# Substitutions in a minibinder against a YbjN domain-containing protein

The target was a YbjN domain-containing protein from *Croceibacterium atlanticum*.

Target sequence: MLVKRLPIAAAMALAFAATPAMAQDGAECPAGLVCASEPQTVVDALERAGLEPELGTDDQGDPKIVGQHGNWTFNLFFYDCVDNADCKALQFEIAFNNDDGLNTLELANEWNRTKRFGQLSLGENDLLNFSYDVTAVGGLTQDNFADVADWWIVLLDGLSDFFMDHGA

Starting binder sequence: MRLTSAERLARLDSDEPISQAMRMVLRHHIEARAAGVDPREGSPLLQPPPGGIATIQDAVRMKLAQATEDELTEALRRILARLAR

Co-folded model of the target and the binder:
């Protein structure tokens, strides 16, 4: 009697445990893709783009990359994380403090009105934030992420010209 | 029909918004040329910011510090055209 009940209960428990695909859905990065859930895939793709990535963590323990392009140092934040892992979105970001007194809503709106992909915003203490958000649910192909990186490069190069032409 | 240095300085005081960094670079460039001095040698604004890029002025300084003479001339031309409108 004990043996007959144990196999039935164990089989039902194993059947639920044998469906781990539902528990792992969205956490596993498909081979060859660039996934926010696997930060090393993002590091490798940024390295191929020549952006000199260094992987670390932010103050909340989420993954974070610091990158370089020419004289720019930028952040790549990981968002929509579960327990500091299994992240689903990325944000390229650079910020400008207002020590020179030049940060204005008018300047930010002129960029946002005339440019694609990146946005300027004023936050606390008139910090001027430049950001470019990328959803990465399910992963990106290598060519797709390379194009994402190429746009970030163009945005950074264009930002200096924009500040020179429009008020900075 | 070239503008004199004094005429350029007078036009720099337009009421239209212009970046403080570009205004300072323009003023320095005009004064240096009038004195026969290389603008790059005497201007902190034509030198890279020592702490990197922390402000929008730093971003402009970094770009101008790496500019060729032709690029600096083109930047000045764009600003003067804006002021002349």
């Amino acid at each position: 009697m004990l043996v007959k009940r144990l196999p039935i209960a164990a089989a039902m428990a194993l059947a639920f445990a044998a469906t781990p695909a539902m528990a792992q859905d969205g956490a596993e990065c498909p081979a060859g893709l660039v996934c926010a859930s696997e930060p090393q895939t993002v590091v490798d793709a940024l390295e191929r783009a020549g952006l000199e990535p260094e992987l670390g963590t932010d103050d909340q323990g989420d993954p974070k990359i610091v990158g370089q392009h020419g004289n720019w140092t930028f952040n790549l934040f990981f968002y929509d994380c579960v327990d500091n892992a299994d992240c689903k979105a990325l944000q390229f970001e650079i910020a400008f403090n207002n020590d020179d007194g030049l940060n204005t809503l008018e300047l930010a709106n002129e960029w946002n009105r005339t440019k694609r992909f990146g946005q300027l915003s004023l936050g606390e203490n008139d910090l001027l934030n430049f950001s470019y958000d990328v959803t990465a649910v399910g992963g990106l192909t290598q060519d797709n992420f390379a194009d994402v990186a190429d746009w970030w490069i163009v945005l950074l190069d264009g930002l200096s010209d924009f500040f020179m032409d429009h008020g900075a | 029909m070239r503008l004199t240095s004094a005429e350029r300085l007078a036009r720099l005081d337009s009421d239209e918004p212009i970046s403080q960094a570009m205004r300072m670079v323009l003023r320095h460039h005009i004064e240096a040329r009038a004195a026969g001095v290389d603008p790059r040698e005497g201007s902190p604004l034509l030198q890279p910011p020592p702490g990197g890029i922390a402000t929008i002025q730093d971003a402009v300084r970094m770009k101008l510090a790496q500019a060729t003479e032709d690029e600096l001339t083109e930047a000045l031309r764009r600003i003067l055209a804006r002021l002349a409108r």

All structures and binding outcomes described here were predicted computationally, and none was measured.

## Binder helix 3 and other sites

The first mutant, Q57→L in binder helix 3, underperformed the starting design in silico. Neither sequence could be placed reliably on the target, so no contact explained the effect of replacing a polar amide with a hydrophobic side chain.

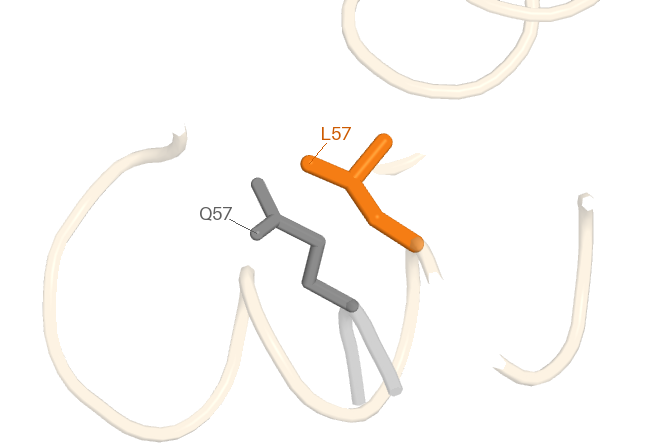
Q57→L, with the old binder laid onto the new pose and no target residue near enough to draw; close-ups show old side chains in gray, new ones in orange and target residues in blue. Throughout, dashed lines are the polar contacts of just the one model drawn; some don't hold up in repeat predictions, and the text doesn't count them.

V60→D, in the same helix, was predicted to bind more weakly than the start. It put a charge in place of a small hydrophobic group, but the binding mode remained uncertain and the cause could not be traced.

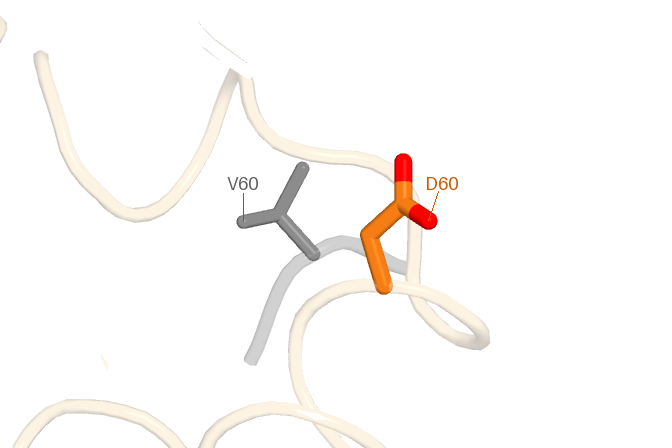
V60→D, with the old binder laid onto the new pose and no target residue in range.

I56→E + R78→S, in helices 3 and 4, also underperformed in silico. With no dependable pose, neither substitution could be singled out, and the starting design remained the running best.

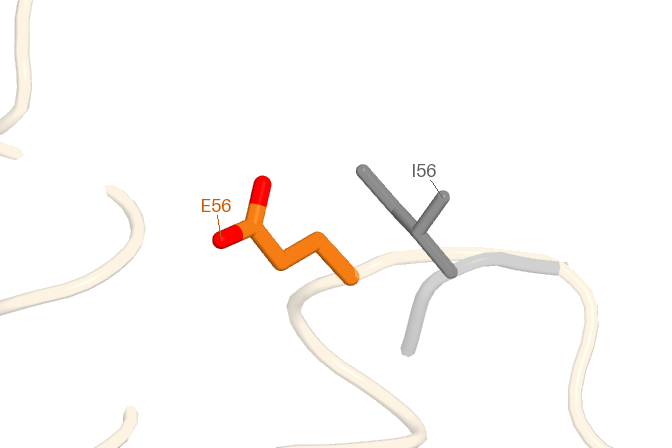
I56→E, with the old binder laid onto the new pose and no target residue nearby.

E16→D + Q66→E was predicted to bind far more tightly than the start. The binder now adopted a defined pose, in which E66 of helix 3 hydrogen-bonded to N71 in a target loop, while D16, in a binder loop, made no consistent contact. A carboxylate is a good hydrogen-bond acceptor and may have helped fix the orientation, although the substitutions were not tested separately. Both were carried forward in the new running best.

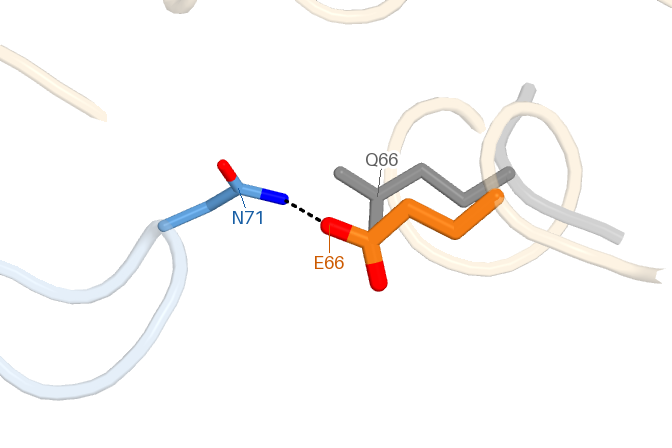
Q66→E beside target N71.

## Contacts with the target's D100 loop and C-terminal end

P17→Y, in binder helix 2, underperformed the running best in silico. Proline had packed against target D100 and L102, whereas tyrosine found no stable partner and the pose shifted. Binder S19, I56 and V60 gained contact with target A168, but binder I18 left L102 and G167, and binder A75 left M164. The compact proline ring probably suited this site better than a large side chain.

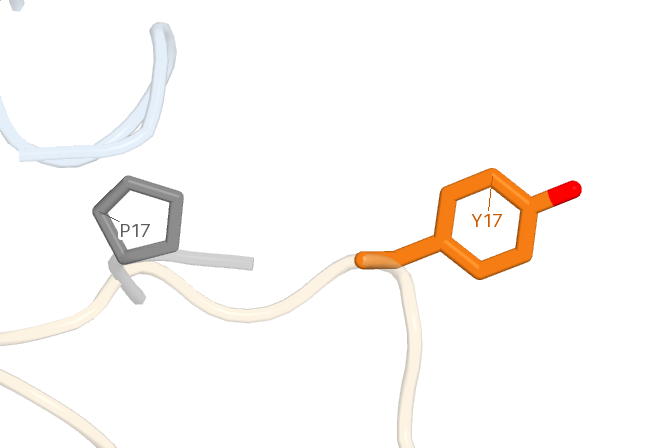
P17→Y, with the old binder laid onto the new pose and no target residue close enough to show.

With R82→T in helix 4, predicted binding was far weaker. Arginine had lain against target D165 and H166 and hydrogen-bonded to the backbone of G167. Threonine touched only D165, bonding to its backbone. The loss of reach, and of positive charge beside an acidic stretch, was a plausible cause.

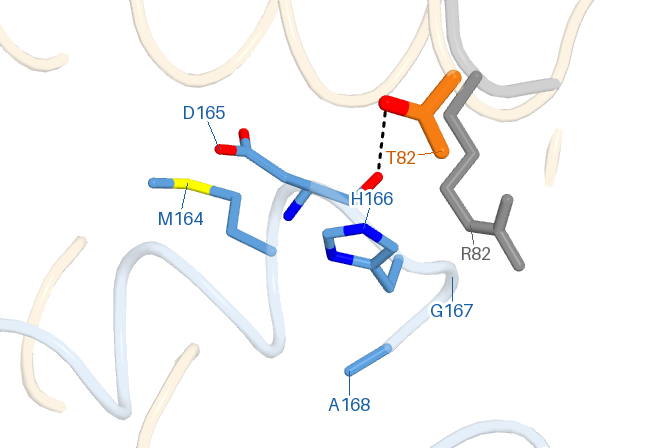
R82→T with target M164, D165, H166, G167 and A168.

L64→N, in helix 3, underperformed by a wide margin in silico. Leucine had packed against M164 in the target's C-terminal helix, and the asparagine mutant had no reliable pose. A polar amide was presumably a poor replacement for an aliphatic group beside methionine.

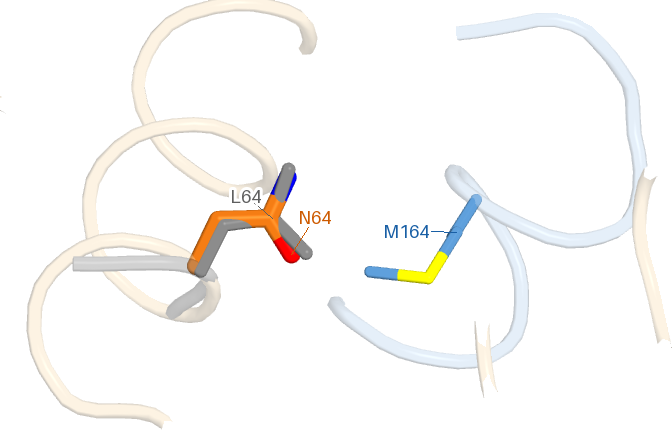
L64→N beside target M164.

P17→F was predicted to bind more weakly than the running best. Phenylalanine gave up the proline's contacts with target D100 and L102 and only grazed G167. Binder S19 gained hydrogen bonds to the backbone of target G167 and A168, but binder I18 lost its packing on L102 and G167, and binder I56 lost its backbone hydrogen bond to D100. The resemblance to the tyrosine mutant suggested that bulk or the loss of proline mattered more than the hydroxyl group.

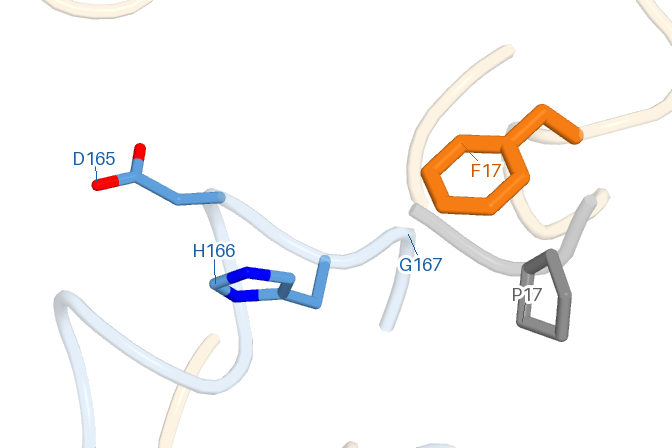
P17→F, with the old binder laid onto the new pose, near target D165, H166 and G167.

K63→A + R82→K performed about as well as the running best in silico and was not kept. In helix 3, K63 had packed on target S160 and formed a salt bridge with D161, while alanine retained only slight contact with S160. K82 still packed on D165 and H166 but lacked the hydrogen bond to G167. Elsewhere, binder A59 gained target F96 and binder V60 lost M164. Unless the substitutions offset each other, both the salt bridge and the hydrogen bond appeared dispensable. Set beside the threonine mutant, this suggested that position 82 mainly needed a long, positive side chain.

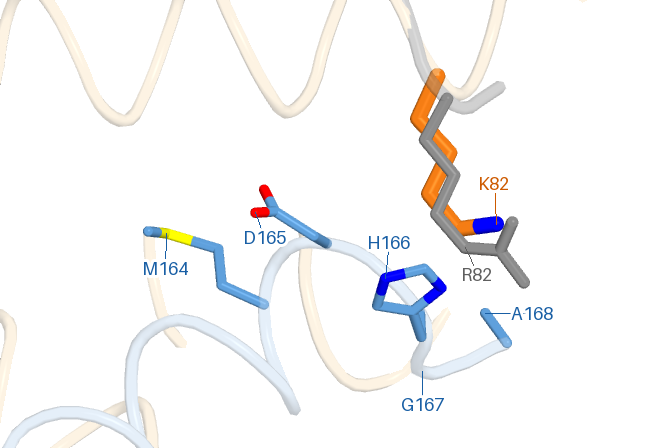
R82→K with target residues M164 through A168.

K63→E + L64→F was predicted to bind far more weakly. The contacts of K63 with target S160 and D161, and of L64 with M164, gave way to an uncertain binding mode. Glutamate may have been repelled by the target's aspartates, or phenylalanine may have been too large beside M164. The paired change could not distinguish these explanations.

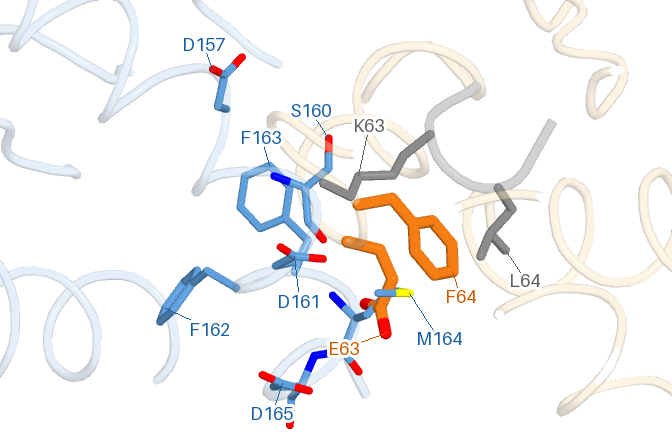
K63→E + L64→F, laid onto the earlier design's pose, with target D157 and S160 through D165.

## Contacts with target N71, the D100 loop and the nearby strands

L46→G, in a binder loop, outperformed the running best in silico and replaced it. Leucine had only brushed target N71, whereas glycine formed a backbone hydrogen bond to it. Removing the side chain may have given the loop the room and flexibility to approach this polar residue.

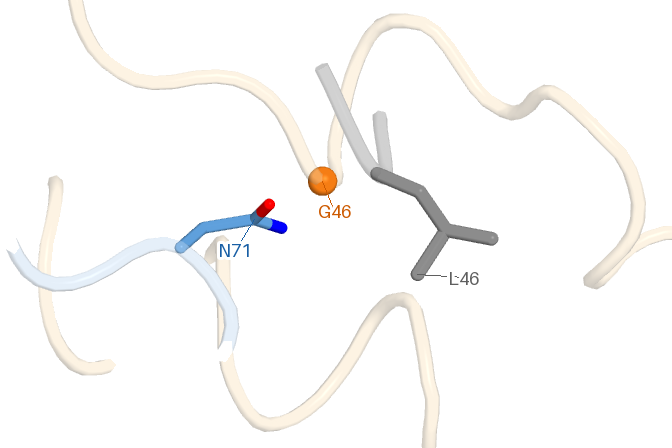
L46→G beside target N71.

For P17→R, the prediction was much weaker binding. Arginine abandoned the proline's site on target D100 and L102 and made only marginal contact with G167. Binder S19, M22 and I53 gained contacts with target A168, M164 and N71, respectively, but binder I18 lost L102 and M164, and the bond from G46 to N71 disappeared. All the larger residues tried at position 17 thus pulled I18 off L102, suggesting that proline helped position the start of helix 2.

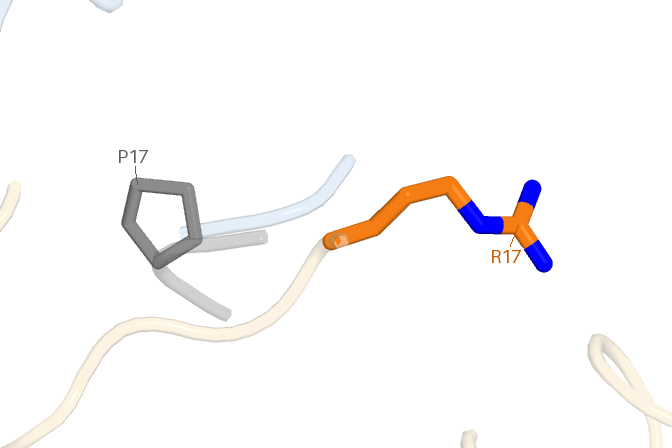
P17→R, with the old binder laid onto the new pose and no target residue within drawing distance.

I53→R, in the loop before helix 3, greatly outperformed the running best in silico and was carried forward. Isoleucine had packed on target strand residues A95 and F96 and made a backbone hydrogen bond to N97. Arginine kept these contacts and also packed on N97 and L127. It formed no salt bridge, so its longer reach seemed the likelier advantage.

Helix 3 also settled differently. Binder A59 exchanged packing on target F163 for F96, and the backbones of A59 and M62 hydrogen-bonded to target W72 and N71, respectively. The bond from G46 to N71 was lost, so the improvement did not depend on it.

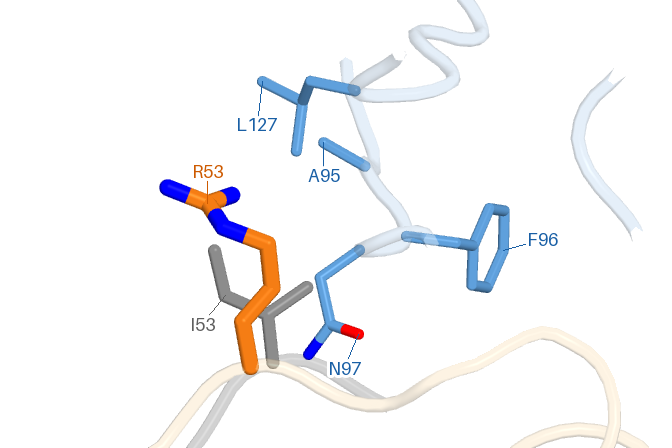
I53→R with target A95, F96, N97 and L127.

R53→I + A59→V was predicted to bind far more weakly than the new running best. Isoleucine kept target F96 and N97 but did not reach A95 or L127. In helix 3, valine still packed on W72 and F96 and added S160 and F163, yet lost the alanine's backbone hydrogen bond to W72. G46 regained its bond to N71, while binder M62 lost its own, binder K63 left W72 and binder D16 left A168. Given the preceding mutant, removing arginine could have explained much of the decline, and the contribution of valine remained unresolved.

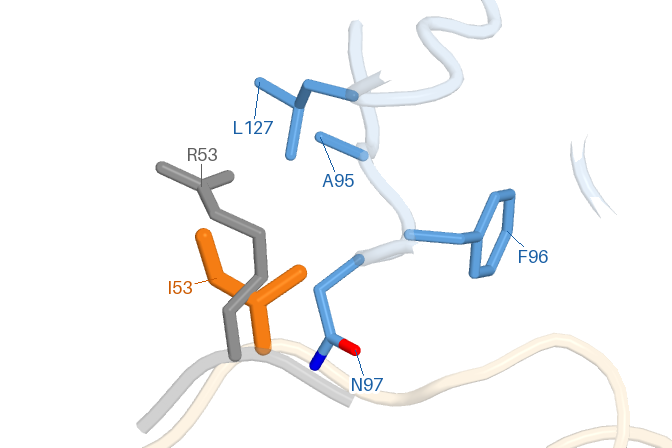
R53→I with target A95, F96, N97 and L127.

## Binder helix 4 at target M164

A75→G left predicted binding essentially unchanged and was not adopted. Alanine had packed on target M164, which glycine scarcely reached, suggesting that this methyl group contributed little.

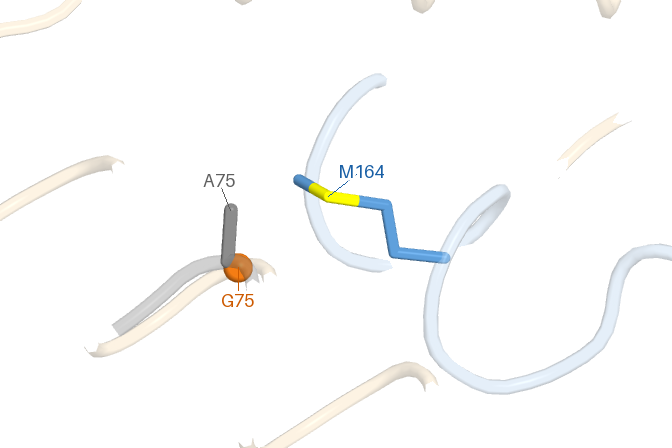
A75→G beside target M164.

## The resulting design and the target's preferences

The best design overall carried E16→D + L46→G + I53→R + Q66→E. It had a confidently modelled interface and was predicted to bind far more tightly than the start.

Final binder sequence: MRLTSAERLARLDSDDPISQAMRMVLRHHIEARAAGVDPREGSPLGQPPPGGRATIQDAVRMKLAEATEDELTEALRRILARLAR

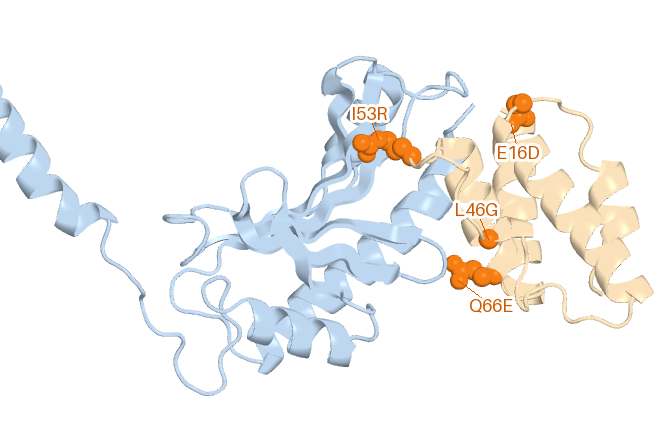
The whole final complex, with the target in pale blue, the binder in pale orange and side chains that differ from the start as orange spheres.

The predictions favored a binder that laid helix 3 across the target's hydrophobic residues. Binder I56 packed on L102, L128 and F163, A59 on W72 and F96, V60 on F163 and M164, and L64 on M164, which also contacted I79. Leucine at 64 had direct support from a single substitution. The roles of I56 and V60 rested mainly on the final model, because they were varied only before a pose emerged.

Around this patch, the predictions favored a long arginine at binder position 53, spanning target A95 to N97 and L127, and a compact proline at 17, against D100 and L102. They also favored glycine at 46 and E66 beside target N71, although E66 was tested only together with D16. Backbone hydrogen bonds from binder residues 53, 54, 56, 57, 59 and 62 tied the binder to target N97, D100, W72 and N71.

Positive side chains faced the target's acidic C-terminal helix in the model, with binder K63 paired with D157, R78 with D161 and D165, and R82 lying along D165 to G167. Alanine at 63 together with lysine at 82 was tolerated, as was glycine at 75. The predictions disfavored large residues at 17, a return to isoleucine at 53, asparagine at 64, the short threonine at 82, and glutamate at 63 combined with phenylalanine at 64.